# Editing a minibinder against a DUF1444 family protein

The target is a DUF1444 family protein from Eubacteriales, or possibly one domain of it.

Target sequence: MGGKSKEAEFETYRLRIYPWVREIPEDEEGWRREGYSPEDTPLLSFVDGLMTVFVVHQGEDSYEILKDSMVPDGVSTEMLYQTACENLARDVEFVFSNTLFGGFGVIADGIHEASALCLRHIWETCTQKLEDDVLILVPARDMLLFAPQSDERAVRSMIQFAEQGWMQSRYRVTKKQYRYSRERKELTIYENN

Starting binder: MDDNIRGLAYRYNPETEEYDYENPTELPPKIAQRLFKIFPEEFVEGFAPLEDDDVIYYLFERI

Co-folded model of the target and the binder:
């Protein structure tokens, strides 16, 4: 029955693992809606309120959620996260577009825009170039937005745009707001208002 | 739905403070289609990250 070890099997798809961002459910009803269990699925909380699930690219637009049973002993969830982020940065092109309201949108393939939230170097670079912290919104899998925190008009307009994206999306992520601090080099939940 | 949306990218040159209109690069088709569907202007400013934590600024043109 295939003499391959779990380690050998993992190597056949390791370079096709990607991080997908989901809101952490707050109760059992929320977990039932996700359709997978934290008891058998690798999950990593990389910022308050959000987690990464890991997917294996099967071809075209087909992805399978990675399960604990597929992961060799000795591969931690933190190692999966690093692998997934490296694969993402290597395989997906991202373009950052100015918006009419002074903020930015992340544009890629319609599948991994939200996943760019996991690529820390993007936020370090953006905050350095903008010389400001950035407020970040991720209402949907295909919608990741950010604006200089001190640009009040851009922030207000971005929030309105994100609300429309939330209402129209089939692949919602979160209504929570996030901030990347230029000084602390840290992504955190932005509470209020 | 306009699946034929295409785009060009003009790199910003900080020394001349102008975009390099003489040497466009074509945007990947998926990026152009998504960019100009979301932002249906003829010209959109933006950037792309470099491998070494820097960025290249671009003007994107719908064609």
């Amino acid at each position: 029955m295939g003499g391959k070890s779990k380690e050998a099997e993992f190597e056949t798809y390791r370079l096709r693992i990607y991080p997908w961002v989901r809101e952490i459910p707050e109760d059992e009803e929320g977990w039932r809606r996700e359709g997978y269990s934290p008891e058998d699925t690798p999950l990593l909380s990389f910022v308050d309120g959000l987690m990464t699930v890991f997917v294996v690219h099967q071809g075209e637009d087909s992805y399978e959620i990675l399960k604990d049973s597929m992961v060799p002993d000795g591969v931690s969830t933190e190692m999966l996260y690093q692998t997934a982020c490296e694969n993402l940065a290597r395989d997906v092109e991202f373009v950052f577009s100015n918006t009419l309201f002074g903020g930015f949108g992340v544009i890629a393939d319609g599948i991994h825009e939200a996943s760019a939230l996991c690529l820390r170097h993007i936020w370090e670079t953006c905050t350095q170039k903008l010389e400001d912290d950035v407020l970040i919104l991720v209402p949907a899998r295909d919608m990741l937005l950010f604006a200089p925190q001190s640009d009040e008009r851009a922030v207000r307009s971005m929030i309105q745009f994100a609300e429309q994206g939330w209402m129209q999306s089939r692949y919602r992520v979160t209504k929570k707001q996030y901030r990347y601090s230029r000084e602390r080099k840290e992504l955190t939940i932005y509470e209020n208002n | 739905m306009d699946d034929n949306i295409r785009g060009l990218a003009y790199r910003y040159n900080p020394e001349t403070e102008e975009y390099d209109y003489e040497n466009p690069t074509e945007l990947p088709p998926k990026i152009a289609q998504r960019l100009f569907k979301i932002f249906p202007e003829e010209f959109v400013e933006g950037f792309a990250p470099l491998e070494d934590d820097d960025v290249i600024y671009y003007l994107f043109e719908r064609i």

All structures and binding effects described here are computed predictions, and none has been measured.

## R34->F/F39->S/G46->W/F60->M

This mutant is predicted to impair binding, so the starting design remains the template, the best design so far and the base for the next edits. The changes fall in the binder's first helix (R34), a loop (F39) and its third and fourth strands (G46, F60). Neither design can be placed reliably on the target, so no contact explains the loss, and no single edit can be blamed.

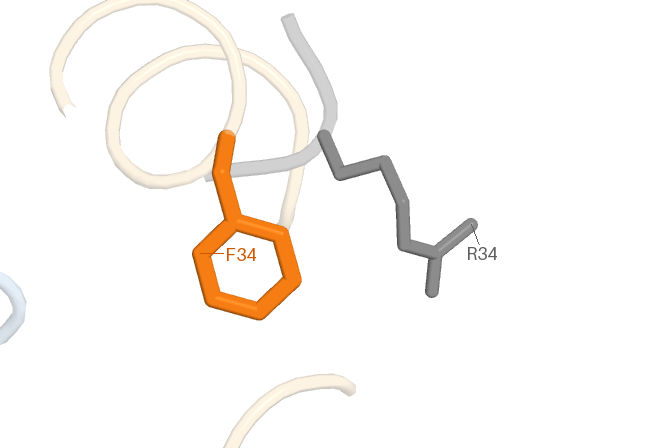
R34->F, with the old binder laid onto the new pose and no target residue near enough to draw; close-ups show old side chains in gray, new ones in orange and target residues in blue. Dashes in these pictures mark polar contacts in a single prediction; only those that persist from model to model count as bonds in the text.

## F47->R

Predicted affinity decreases, and the edit is dropped. An aromatic ring on the binder's third strand gives way to a flexible, charged side chain. That would be costly in a nonpolar setting, but with both poses uncertain this is only a conjecture.

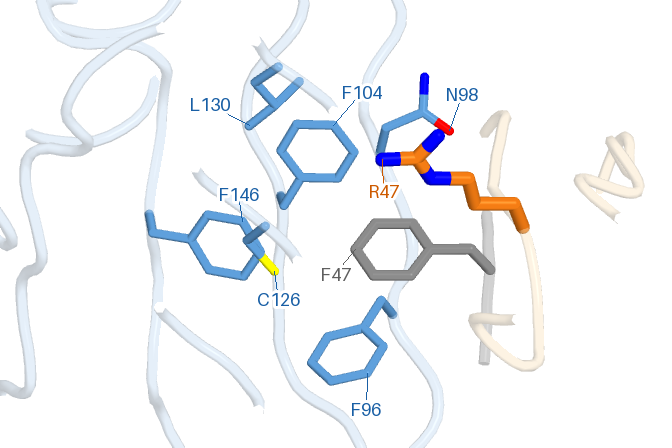
F47->R with target residues F96, N98, F104, C126, L130 and F146.

## I31->P/R34->Q/I38->T/G46->A

The mutant comes out about level in the prediction, and the template stays. Proline tends to disturb a helix, here the binder's first, which also loses the charge of R34. Loop position 38 becomes more polar, and strand position 46 gains a methyl group. Without a dependable pose before or after, the tie says little about what these positions tolerate.

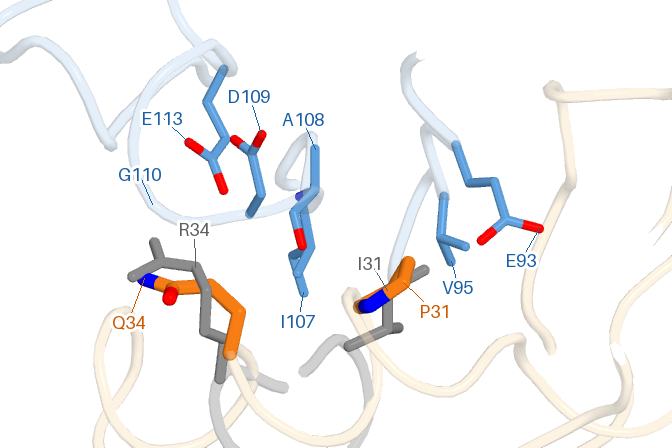
R34->Q and I31->P with target residues E93, V95, I107, A108, D109, G110 and E113.

## D53->T

Predicted binding is essentially unchanged, and D53 stays. Threonine removes a negative charge from the binder's fourth strand and generally suits strands, but the binder still finds no clear position on the target.

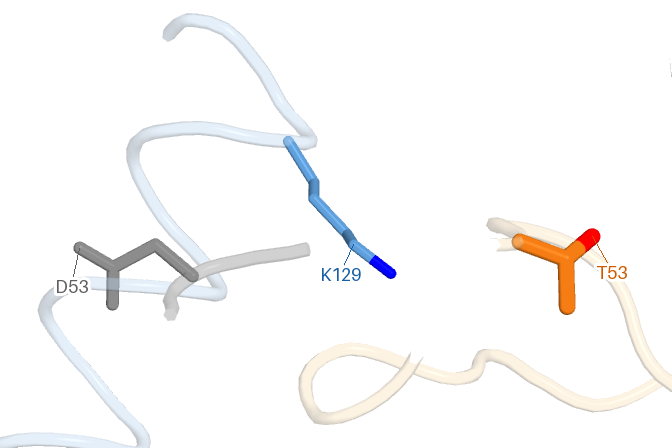
D53->T with target K129, the old binder laid onto the new pose.

## E41->H

This edit also leaves predicted affinity about where it was and is not kept. A mostly neutral ring replaces an acid in a binder loop, and the docking remains too uncertain to assign contacts.

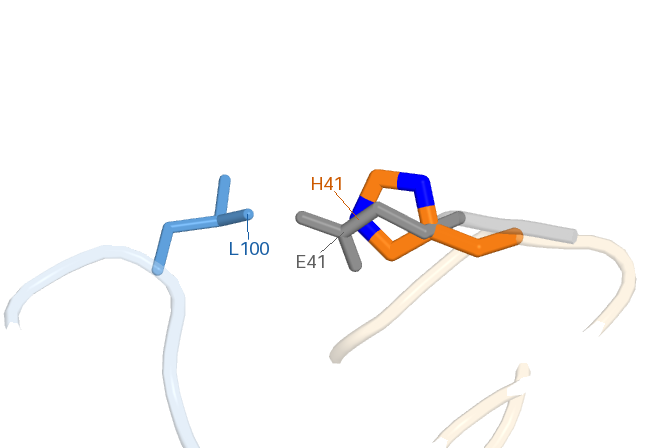
E41->H with target L100.

## I38->V

The prediction is a near tie, so the template is retained. Valine shortens this binder loop residue by one carbon while keeping it nonpolar and branched. How the two proteins meet is still unresolved.

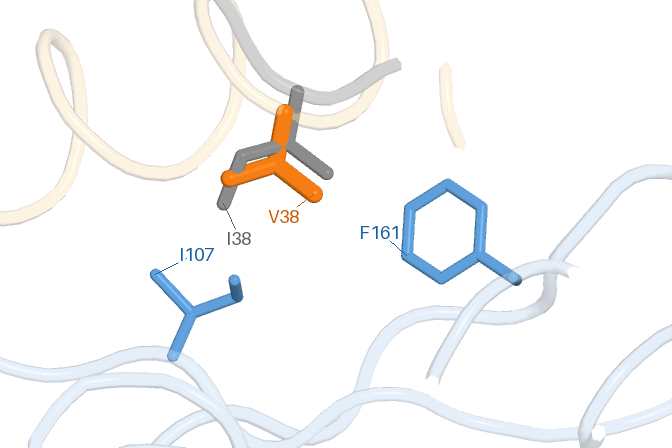
I38->V with target I107 and F161.

## D54->L

No appreciable change in binding is predicted, and the edit is set aside. Trading an acid for a hydrophobic side chain on the binder's fourth strand does not settle the pose.

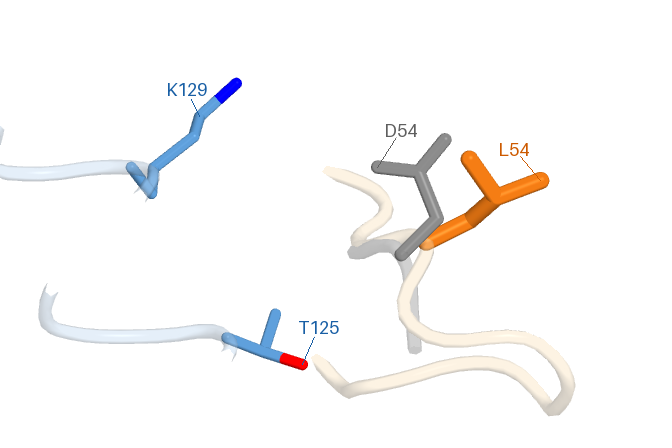
D54->L with target T125 and K129.

## V44->T/E45->P/D54->K/Y57->D

This mutant comes out behind in the prediction and is discarded. The first two edits lie on the binder's third strand and the others on its fourth. Proline lacks the backbone NH that strands use for pairing, making E45->P a plausible suspect. However, the edits come together and neither pose is trustworthy, so the cause stays open.

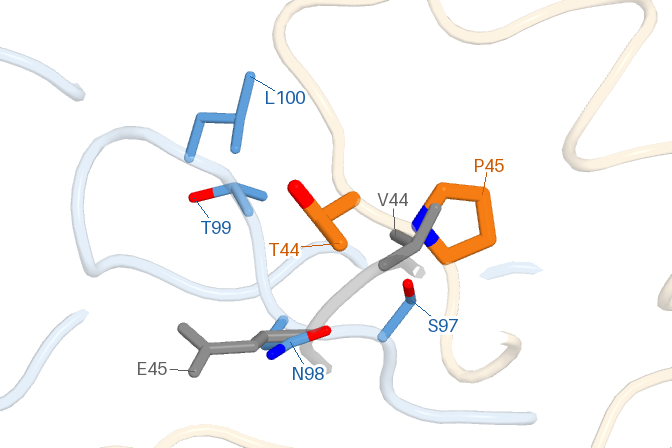
E45->P and V44->T with target S97, N98, T99 and L100, the old binder laid onto the new pose.

## P28->K/I38->E/F39->H/D54->E

Predicted affinity increases, and this mutant becomes the template with all four edits. For the first time, the binder takes up a well-defined position. Its loop residue K28 lies against target E93 and forms a salt bridge, which proline could not do. In another binder loop, H39 rests on target T99 and hydrogen-bonds to the backbone of N98, using a polar group that phenylalanine lacks. Binder E38 only grazes target F161, as E54 does T125.

The contacts of K28 and H39 are the more substantial and may help fix the pose, but no variant isolates either edit.

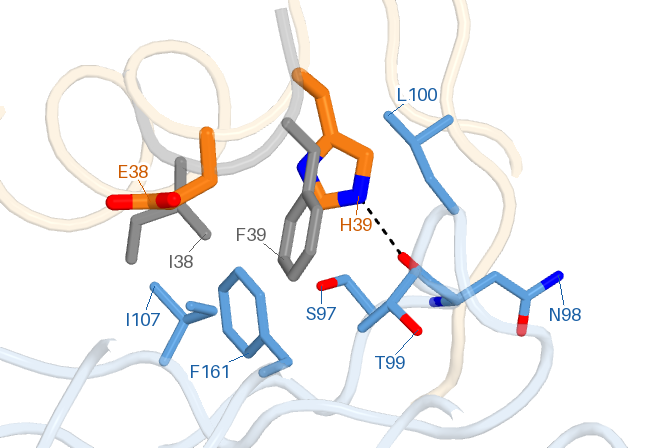
F39->H and I38->E with target S97, N98, T99, L100, I107 and F161.

## N4->D

The mutant is predicted to bind about as well as the new template, and N4 is retained. Neither residue at this binder loop position makes lasting contact with the target, which probably explains why the added charge matters so little.

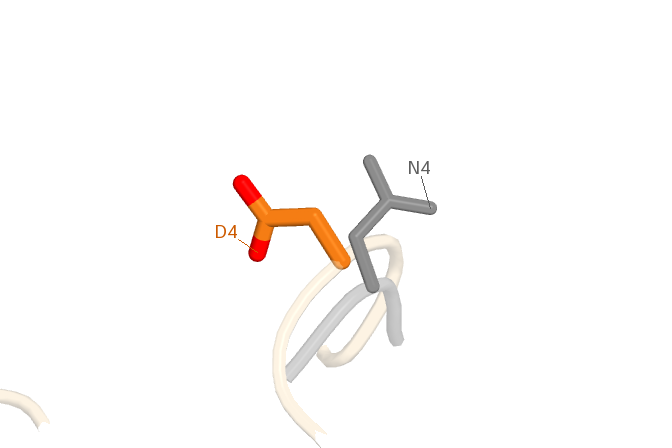
N4->D, with no target residue near enough to draw.

## E38->L

Predicted affinity holds roughly steady, and E38 stays. Where the binder's glutamate only brushes target F161, leucine sits against the ring. The nonpolar pairing is chemically sensible, yet it brings no clear gain, suggesting that this spot contributes little.

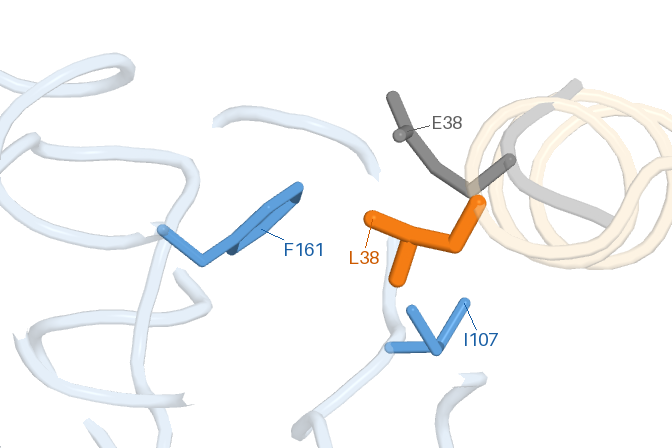
E38->L with target I107 and F161.

## A48->R

The edit is predicted to improve binding and joins the template. Alanine on the binder's third strand makes only glancing contact with target F94. Arginine reaches target E93, lying along it and forming a salt bridge. With K28, the binder now offers this acidic loop residue two positive partners, a likely source of the gain.

Other contacts shift too and may contribute. Binder E51 and D53 come to rest on target H121 and Q128, respectively, while binder F47 loses touch with target F146.

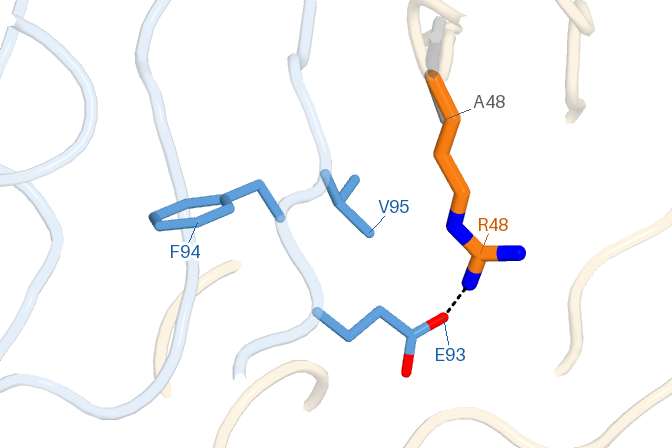
A48->R with target E93, F94 and V95.

## P49->I

Predicted affinity increases by a large margin, and I49 is carried forward. Both residues at this third-strand binder position nestle against target F96, I122 and T125, so the identity of the partners does not explain the jump. Isoleucine may fill this largely nonpolar patch between a target strand and helix more snugly. It also favors strand geometry and restores a backbone NH, which could steady the binder's strand.

Elsewhere, binder R34 gains contact with target E113. The hydrogen bonds from binder H39 to target N98 and from the binder L50 backbone to target T125 disappear, as does the contact of binder E51 with target H121. Evidently the predicted improvement does not require them.

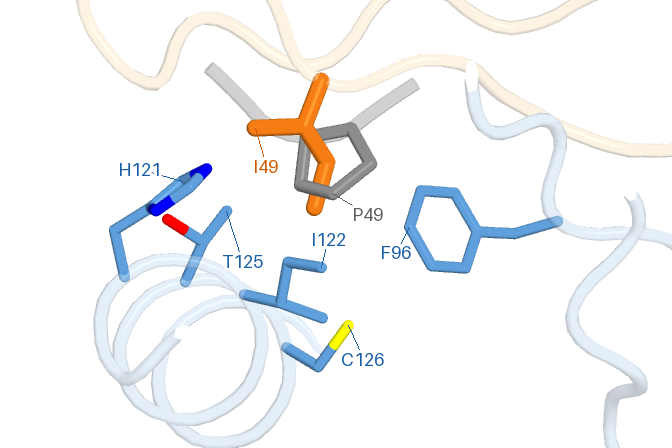
P49->I with target F96, H121, I122, T125 and C126.

## R48->D

The reversal of charge is predicted to impair binding, so R48 stays. In the template, this binder arginine forms a salt bridge with target E93 and leans on V95. Aspartate keeps neither contact and puts a negative charge near E93. Together with the gain over alanine, this suggests that position 48 benefits from a long, positive side chain.

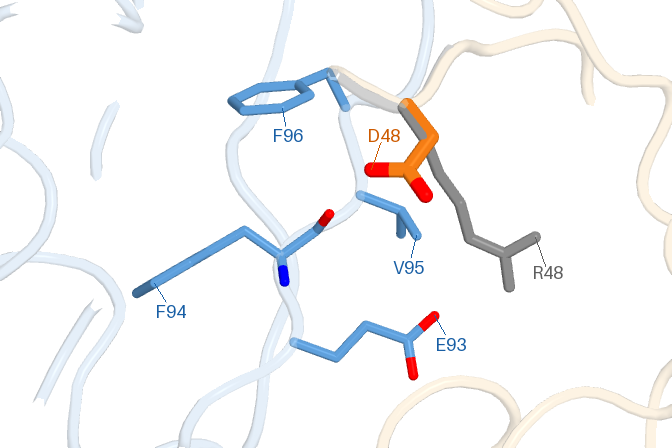
R48->D with target E93, F94, V95 and F96.

## D53->Q

The mutant finishes about even in the prediction and is not adopted. Binder D53 only skims H121 and T125 on a target helix, whereas the longer glutamine lies against H121 and hydrogen-bonds to T125. These contacts bring no clear benefit, perhaps because polar groups here are equally well satisfied by water.

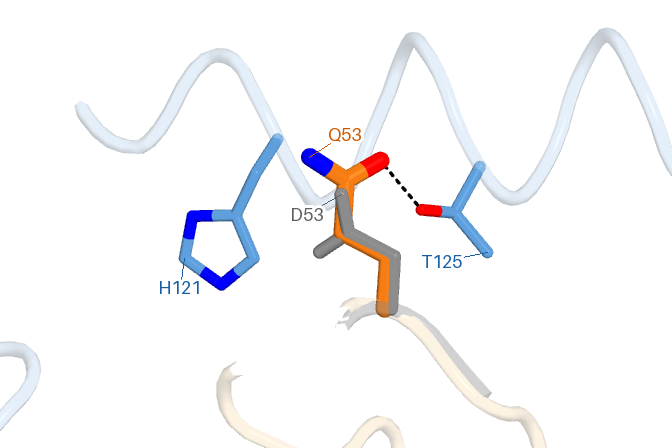
D53->Q with target H121 and T125.

## The best design

The best design carries P28->K/I38->E/F39->H/A48->R/P49->I/D54->E. It comes out far ahead of the start in the prediction, and its interface is modelled with confidence.

Final binder: MDDNIRGLAYRYNPETEEYDYENPTELKPKIAQRLFKEHPEEFVEGFRILEDDEVIYYLFERI

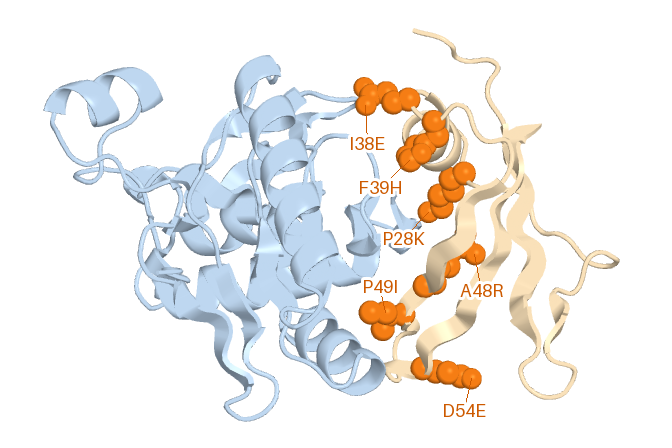
The whole final complex, with the target in pale blue, the binder in pale orange and the side chains that differ from the start as orange spheres.

## What this target wants from a binder

The predictions favor a binder strand that pairs with a target strand, with backbone hydrogen bonds from binder E45 to target N98 and from binder F47 to target F96. Hydrophobic side chains support this pairing. F47 lies against target F96, F104 and C126, which in hindsight may explain why arginine fares worse there. I49 covers target F96, I122 and T125 and gives the largest predicted gain.

Around this strand, the predictions favor positive side chains facing the target's acids. Binder K28 and R48 form salt bridges with E93, K30 with D61, and R34 with E113 and D142. Further packing comes from binder I31 on target E93, V95 and A108, F60 on V95, and V55 on K129. Among these surrounding positions, only 48 is tested on its own.

The choices to avoid, according to the predictions, are an acid at binder position 48, arginine at 47 and proline at 49, with proline at 45 a less certain risk. Extra contacts at 38 and 53 bring little predicted benefit.